Nanobody mutants against a bacterial cyclophilin-like protein

The target is a bacterial protein containing a cyclophilin TM1367-like domain. Its site is a patch of strands and loops with aromatic rings, prolines and scattered charges. The binder is a 121-residue nanobody.

Target sequence: MPHPIRITVDKIEIDAQLSDTPAALALWEALPIERTVNTWGHEFYFDIGIRIENSAEASDIVEVGDIAYWPPGSALCIFFGRTPASQGQEIRAASPVTVLGTLIDTPTDKLRRVRTGTSIRIESKDIILRDSF

Starting nanobody: QVQLVESGGGLVQAGGSLRLSCAASGFTSTILQMAWYRQAPGKEREWVAAIYSDDGSTRYADSVKGRFTISRDNAKNTVYLQMNSLKPEDTAVYYCNVYSLSRGLELEEYWGQGTQVTVSA

Here is the predicted structure of the unmutated complex.
Amino acid sequence: MPHPIRITVDKIEIDAQLSDTPAALALWEALPIERTVNTWGHEFYFDIGIRIENSAEASDIVEVGDIAYWPPGSALCIFFGRTPASQGQEIRAASPVTVLGTLIDTPTDKLRRVRTGTSIRIESKDIILRDSF
Amino acid sequence: QVQLVESGGGLVQAGGSLRLSCAASGFTSTILQMAWYRQAPGKEREWVAAIYSDDGSTRYADSVKGRFTISRDNAKNTVYLQMNSLKPEDTAVYYCNVYSLSRGLELEEYWGQGTQVTVSA
């Protein structure tokens, strides 16, 4: 059961979905979260204060729009393009991450302009009426 | 100051072996990964292998899987690349690369000066 969330950074509103894995549920249950971002190429990352162990499926290769957990910083990462670790067109994390979800639409050009220290808020979306239609 | 010093390059015939070393010193931040890259004349630098500090796992480029082995001696802060069954297309300058994480959650990147590997037919 995917969990819809909203991410707001530098007045940019982005809809996303968390998966139903135990790692993604740990994040979901901690929402809302408000932090400031660090940037690393086309990636945001920030401490979320939650310890989650990487899964057996953890990988250092991700895709545009991936939301992932990064254990060394107890951090959430949002990827929107190449990082300094990338080779060619790949998107590569600094070390293995566990993907927790993905952005519905990735406004890459807008996200590239966001600077380190910008506020980010992550919150659940109301899904109560979905089954009524 | 942070220093990365590669050694072990040289000239070897196809089918031969070499062992590269990269000694890391001067780090006050946590080392996250140590990796090898290579750059052949006229080509872009390409990733070869990495070893990650958090779980000790290793990753390899497809072109070297089964022939190269990356390993690390944590006591010496040294990473190795054992290169077996060398081919002329492995000829390149090999670079050591490190990512570290500061207390302020800043990712830092370091490169060595490189060591030449030449594989003759």

Numbering runs sequentially along each chain, rather than by an antibody scheme, and residues are the binder's unless marked as the target's. All structures and outcomes here are computed, not measured in a laboratory. Each mutant is made from, and compared with, the best design so far.

What outcome would you predict for complex formation with lysine in place of Leu101 and tyrosine in place of Gly104, both in CDR3?

Prediction: It is strongly disfavoured. Leu101 rests against target Trp70 and Pro72, while Gly104 has no steady partner. The mutant finds no reliable pose, perhaps because a charge suits those rings poorly, though the tyrosine may also contribute.

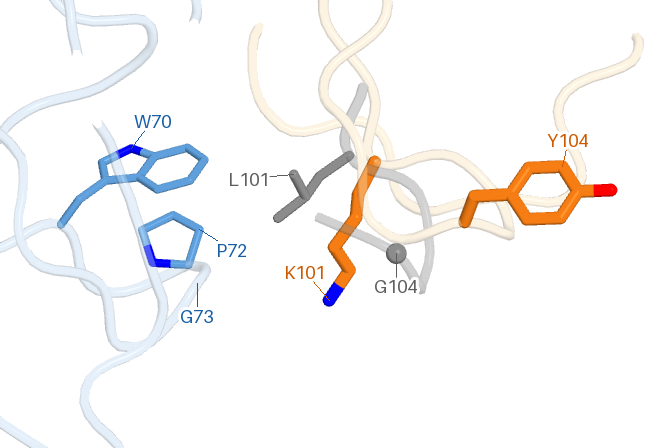
Lys101 and Tyr104 laid onto the earlier pose near target Trp70 and Pro72, with old side chains gray, new ones orange and target residues blue. The close-ups each come from a single predicted structure, whose polar contacts are dashed; the description keeps to bonds found in a majority of the models.

Does the mutant with lysine in place of Arg59 and glycine in place of Leu101 weaken or strengthen association?

Prediction: It weakens it greatly, leaving no dependable pose. Arg59, in CDR2, forms a salt bridge with target Asp60. Lysine keeps the charge but has less reach, and glycine removes a nonpolar side chain, so either could be responsible.

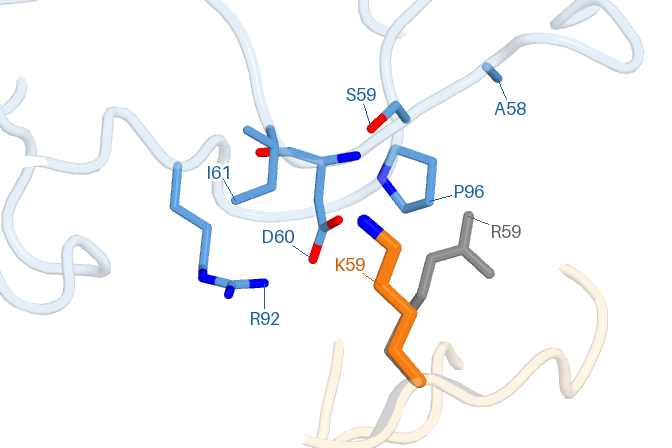
Lysine in place of Arg59, laid onto the earlier pose near target Asp60 and Arg92.

How would you characterise the effect of valine in place of Ser57 and proline in place of Arg59?

Prediction: Very unfavourable, with no settled pose. Ser57, in CDR2, only grazes target Pro96. Proline cannot form Arg59's salt bridge and may distort the backbone, although valine's share is unknown.

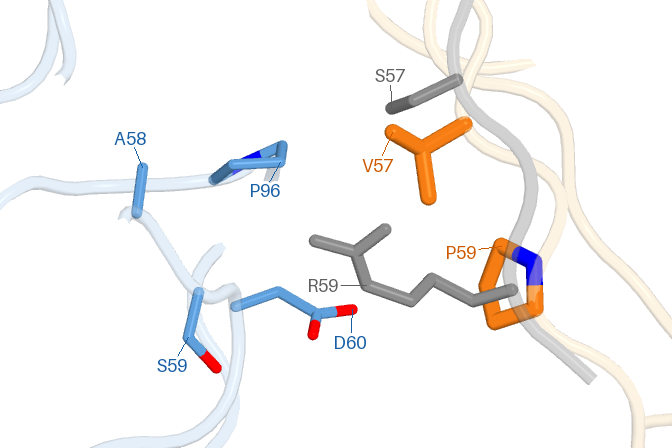
Replacements Val57 and Pro59 near target Asp60 and Pro96.

Would glutamine in place of Arg59 raise or lower binding?

Prediction: Lower it, most likely. This replacement alone leaves the pose uncertain. Glutamine is polar but neutral, which suggests that arginine's charge and reach matter opposite target Asp60.

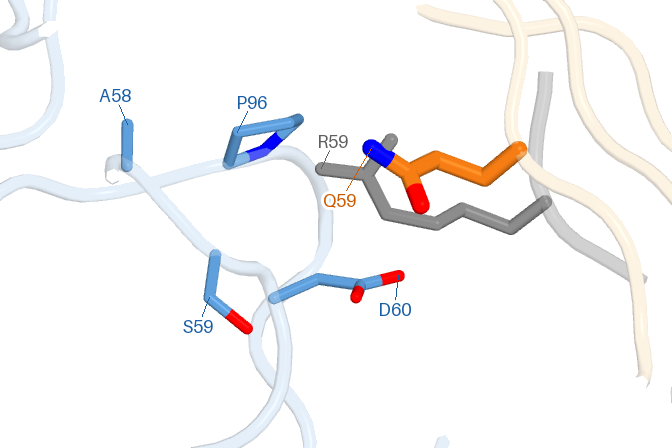
Glutamine in place of Arg59, near target Ala58 and Asp60.

Could tyrosine in place of Asp54 and proline in place of Ser57, both in CDR2, weaken the interaction?

Prediction: Unlikely; they should strengthen it, and both are kept. Asp54 brushes target Asn54, whereas the tyrosine has no steady contact. Pro57 lightly touches target Asp60 and Pro96. Framework Trp47 loses its hold on target Gln87 and Arg92, and Arg59 nears that like-charged arginine, so the contacts do not explain the gain.

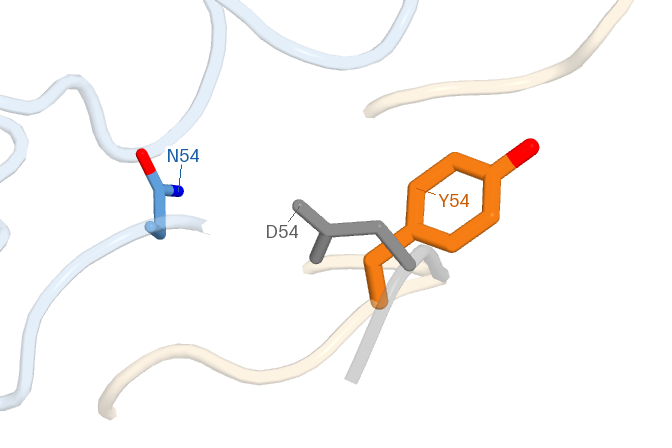
Tyrosine in place of the binder's Asp54, near target Asn54.

What happens to complex formation with isoleucine in place of both Leu32, in CDR1, and Tyr99, in CDR3?

Prediction: It is favoured, and both replacements carry forward. Ile32 keeps target Trp70 and Pro72 and adds Ala94, whose backbone now hydrogen-bonds with the binder's Gln33. Ile99 keeps target Trp40 but gives up tyrosine's contacts with Pro84 and Ala85. Compact, branched side chains may let the binder sit closer.

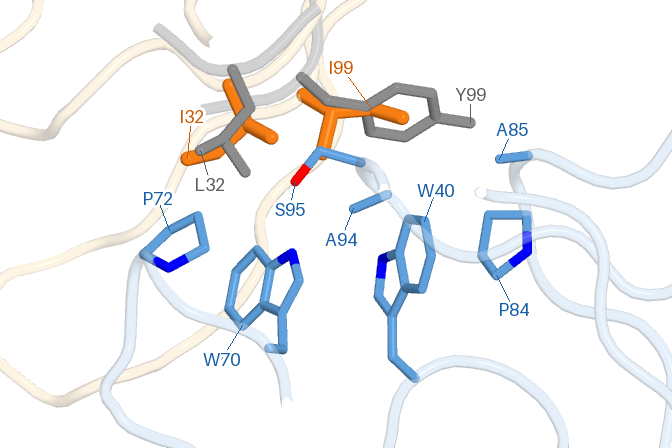
Replacements Ile32 and Ile99 near target Trp40, Trp70 and Ala94.

Do leucine in place of Ile32 and lysine in place of Tyr54 weaken or strengthen association?

Prediction: They weaken it. Leu32 loses target Ala94, and Gln33 loses its hydrogen bond there, although Tyr52 gains one to target Arg92. Neither residue at 54 makes steady contact. Isoleucine's shape may fit better, but lysine's effect cannot be separated.

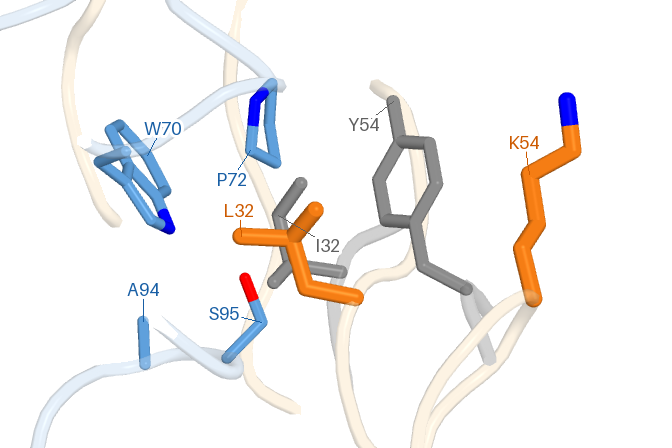
Replacements Leu32 and Lys54, with target Trp70, Pro72 and Ala94.

How would you characterise serine in place of Gln33, in CDR1, with phenylalanine in place of Leu105, in CDR3?

Prediction: Favourable; both join the best design so far. Serine gives up the hydrogen bond to target Ala94. Phenylalanine keeps leucine's backbone bond to target Tyr45 and its packing across Tyr45, Phe46, Asp47 and Gly73, perhaps covering them better. Leu101 leaves target Pro72, but Ile99 reaches target Ala94, Glu109 meets target Pro84, and framework Tyr37 hydrogen-bonds to target Ala85's backbone.

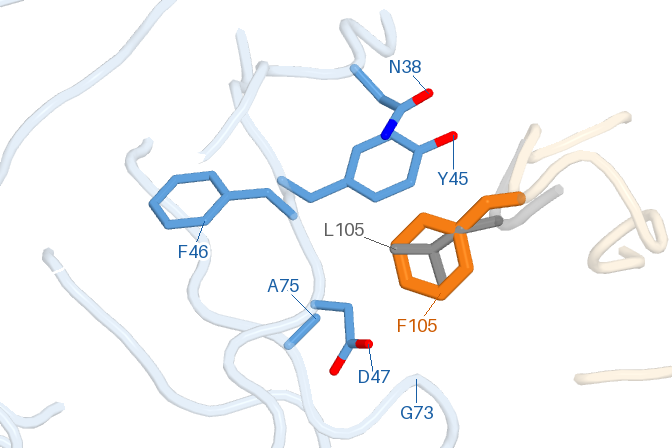
Phenylalanine in place of Leu105, near target Tyr45, Phe46 and Asp47.

Would glycine in place of Tyr52 and leucine in place of Ile99 raise or lower binding?

Prediction: Lower it sharply. Glycine forfeits this CDR2 tyrosine's hydrogen bond to target Asp60 and its packing on Ser95 and Pro96. Leu99 keeps target Trp40 and Ala94, though Tyr37's bond and Glu109's packing disappear. The missing ring is the likelier cause.

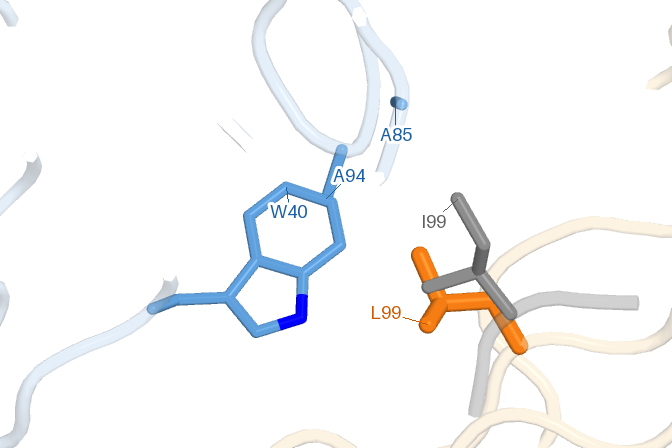
Leucine in place of Ile99, near target Trp40, Ala85 and Ala94.

Could aspartate in place of Ser33 and arginine in place of Leu101 weaken the interaction?

Prediction: Yes, severely, and no convincing pose remains. Ser33 sits lightly against target Ala94, and Leu101 lies on target Trp70. Both replacements bring charge to nonpolar surroundings, probably at a cost in shedding water.

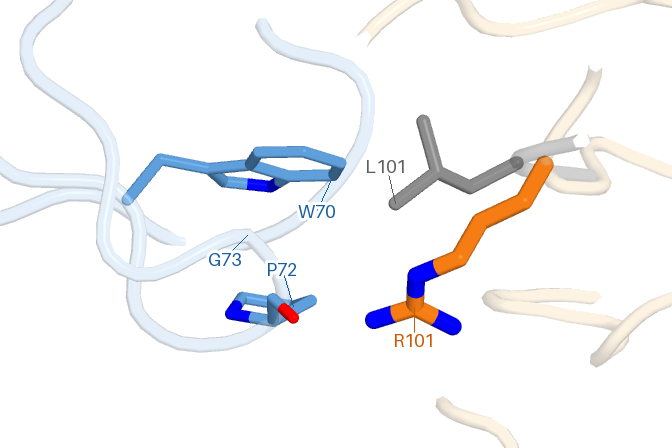
Arginine in place of Leu101, laid onto the earlier pose near target Trp70 and Pro72.

What would you predict for complex formation with tyrosine in place of Leu107, in CDR3?

Prediction: It is disfavoured. Tyrosine still packs among target Trp40, Tyr45, Trp70 and Ala94 but loses leucine's backbone hydrogen bond to Tyr45. Tyr37, Ile99 and Glu109 also lose contacts, suggesting that the ring is too bulky for this pocket.

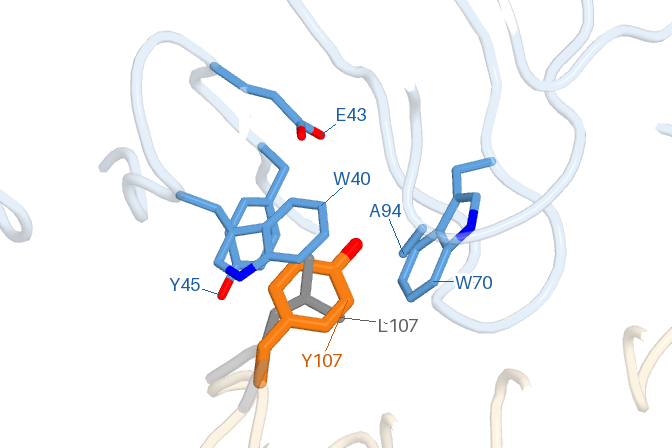
Tyrosine in place of Leu107, among target Trp40, Tyr45 and Trp70.

Do threonine in place of Ser53, in CDR2, and arginine in place of Glu106, in CDR3, weaken or strengthen association?

Prediction: They strengthen it, and both are retained. Position 53 has no steady partner before or after, and position 106 only skims target Tyr45 with either charge. The contacts offer no explanation.

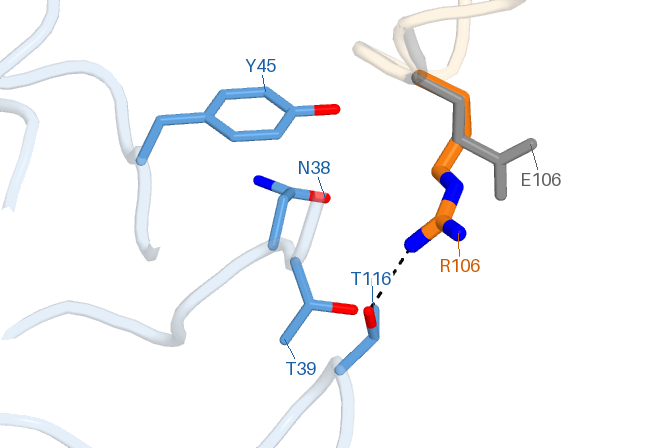
Arginine in place of Glu106, near target Asn38 and Tyr45.

How would you characterise leucine in place of Gly104 with glycine in place of Leu107?

Prediction: Highly unfavourable, with no reliable pose. Glycine at 107 would leave the target's aromatic pocket empty. Gly104 only brushes target Asn38, but leucine there may also restrict the loop.

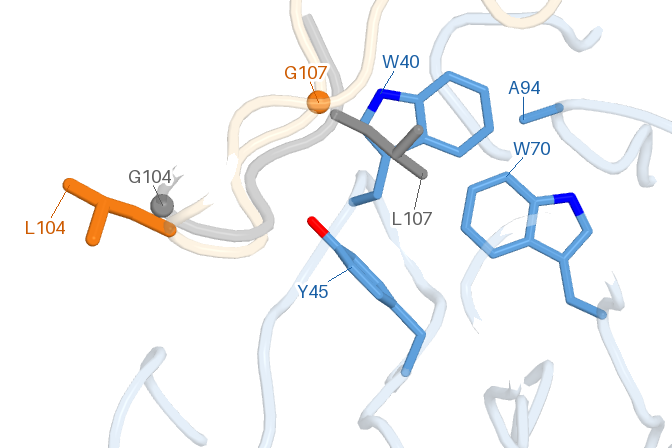
Replacements Leu104 and Gly107, laid onto the earlier pose near target Trp40, Tyr45 and Trp70.

Would phenylalanine in place of Gly104 and isoleucine in place of Leu107 raise or lower binding?

Prediction: Lower it, most likely. Ile107 keeps leucine's pocket contacts and backbone bond, while Phe104 finds no steady partner. Ile32 loses target Ala94, though Arg59 regains a salt bridge with target Asp60. Either a poorer pocket fit or a stiffer loop could explain the decline.

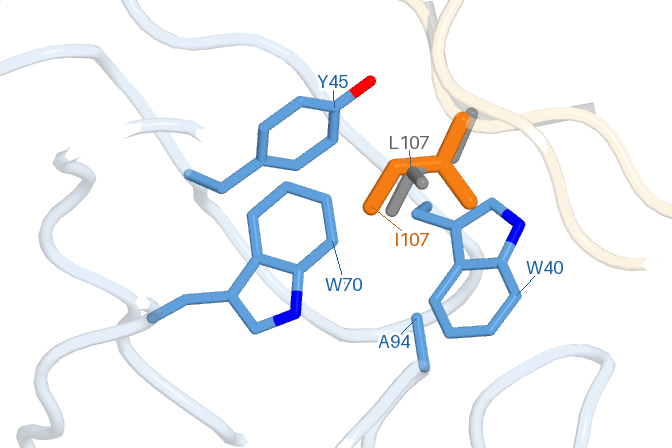
Isoleucine in place of Leu107, among target Trp40, Tyr45, Trp70 and Ala94.

Could isoleucine in place of Leu101 and tyrosine in place of Phe105 weaken the interaction?

Prediction: Yes, greatly. Ile101 still meets target Trp70. Tyr105 keeps the backbone bond and target Gly73 but no longer packs against Tyr45, Phe46 or Asp47, and Ile32 loses target Ala94. The added hydroxyl may displace the ring, though isoleucine could share the blame.

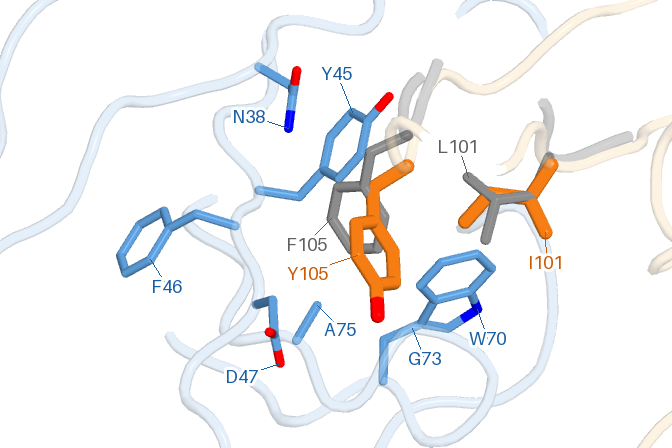
Replacements Ile101 and Tyr105 near target Tyr45, Phe46, Asp47 and Trp70.

What happens to complex formation with aspartate in place of Ser33 and arginine in place of Tyr54?

Prediction: It is strongly disfavoured. Tyr54 by now lies against target Pro71 and Pro72, a good match for an aromatic ring, and arginine loses both. Asp33 merely grazes target Ala94, as serine does, while Tyr37, Trp47 and Ile99 lose contacts. Both lost packing and a misplaced charge are plausible causes.

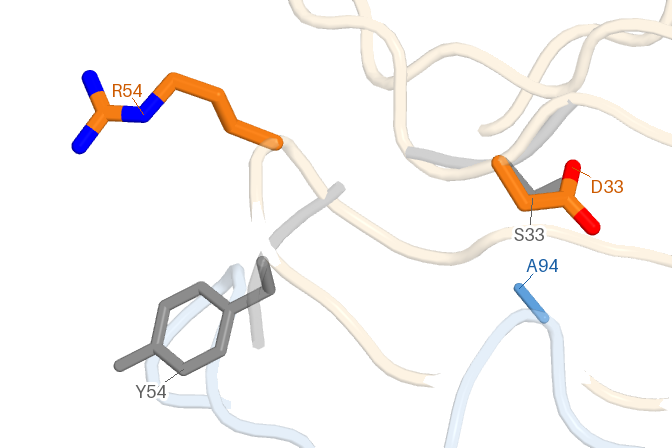
Replacements Asp33 and Arg54, with target Ala94 and the old binder laid onto the new pose.

Does serine in place of Pro57 weaken or strengthen association?

Prediction: It strengthens it, so the original serine is restored. The faint contact with target Pro96 goes, but Arg59 gains a salt bridge with target Asp60 and a hydrogen bond to target Ala58's backbone. A freer backbone may position the arginine better. This also hints that Tyr54 drove the earlier paired gain.

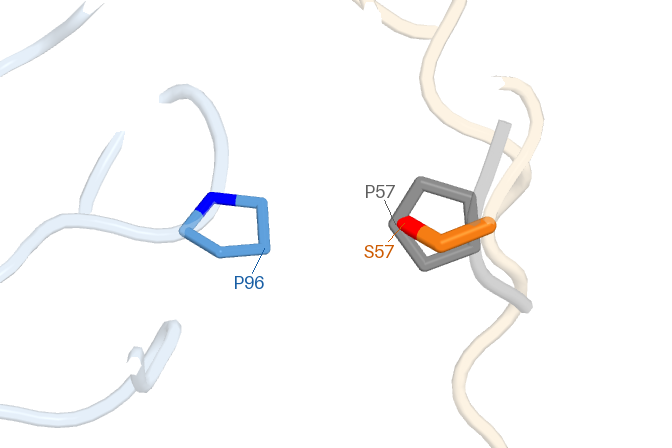
Serine in place of Pro57, near target Pro96.

How would you characterise leucine in place of both Arg59 and Phe105?

Prediction: Very unfavourable. Leu59 touches target Asp60 without a salt bridge and loses Ala58 and Pro96. Leu105 no longer reaches target Gly73 or Ala75. Ile32 and Glu109 also lose contacts, though Trp47 gains packing on target Gln87. Lost charge pairing and reduced coverage probably both contribute.

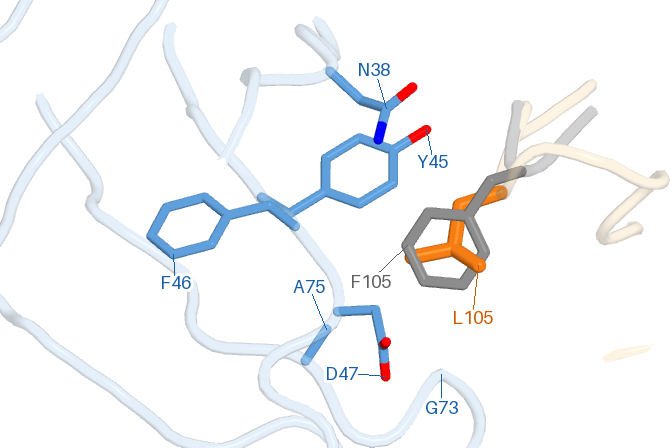
Leucine in place of Phe105, near target Tyr45, Gly73 and Ala75.

The best design overall is the mutant that restores Ser57. It carries Ile32, Ser33, Thr53, Tyr54, Ile99, Phe105 and Arg106, and is predicted to bind far better than the starting nanobody, with a confidently modelled interface.

Final sequence: QVQLVESGGGLVQAGGSLRLSCAASGFTSTIISMAWYRQAPGKEREWVAAIYTYDGSTRYADSVKGRFTISRDNAKNTVYLQMNSLKPEDTAVYYCNVISLSRGFRLEEYWGQGTQVTVSA

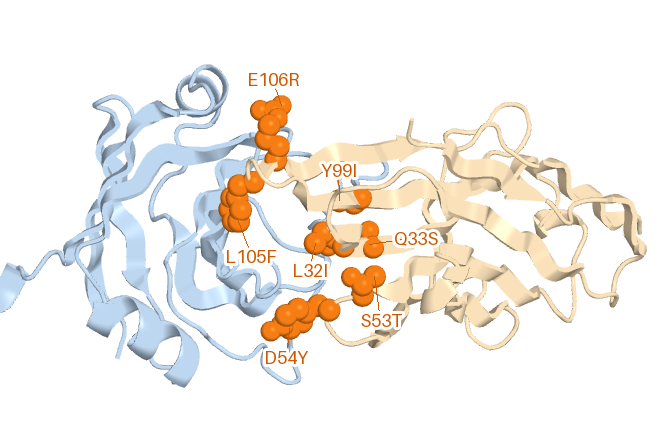
The final complex, with the target pale blue, the binder pale orange and side chains that differ from the start as orange spheres.

The predictions favour nonpolar side chains around target Trp40, Tyr45, Trp70 and Ala94: leucine at 107 in the pocket, isoleucines at 32 and 99, and leucine at 101. Phenylalanine suits 105, which joins 107 in backbone bonding to target Tyr45. CDR2 does best with tyrosines at 52 and 54 against the target's prolines, and arginine at 59 paired with target Asp60. Tyr37, Trp47 and Glu109 add supporting contacts.

The clearest things to avoid, each tested alone, are glutamine at 59, tyrosine at 107 and proline at 57. Paired replacements also argue, less directly, against charge at 33, 54 or 101, bulk at 104, tyrosine at 105, and glycine at 52, 101 or 107.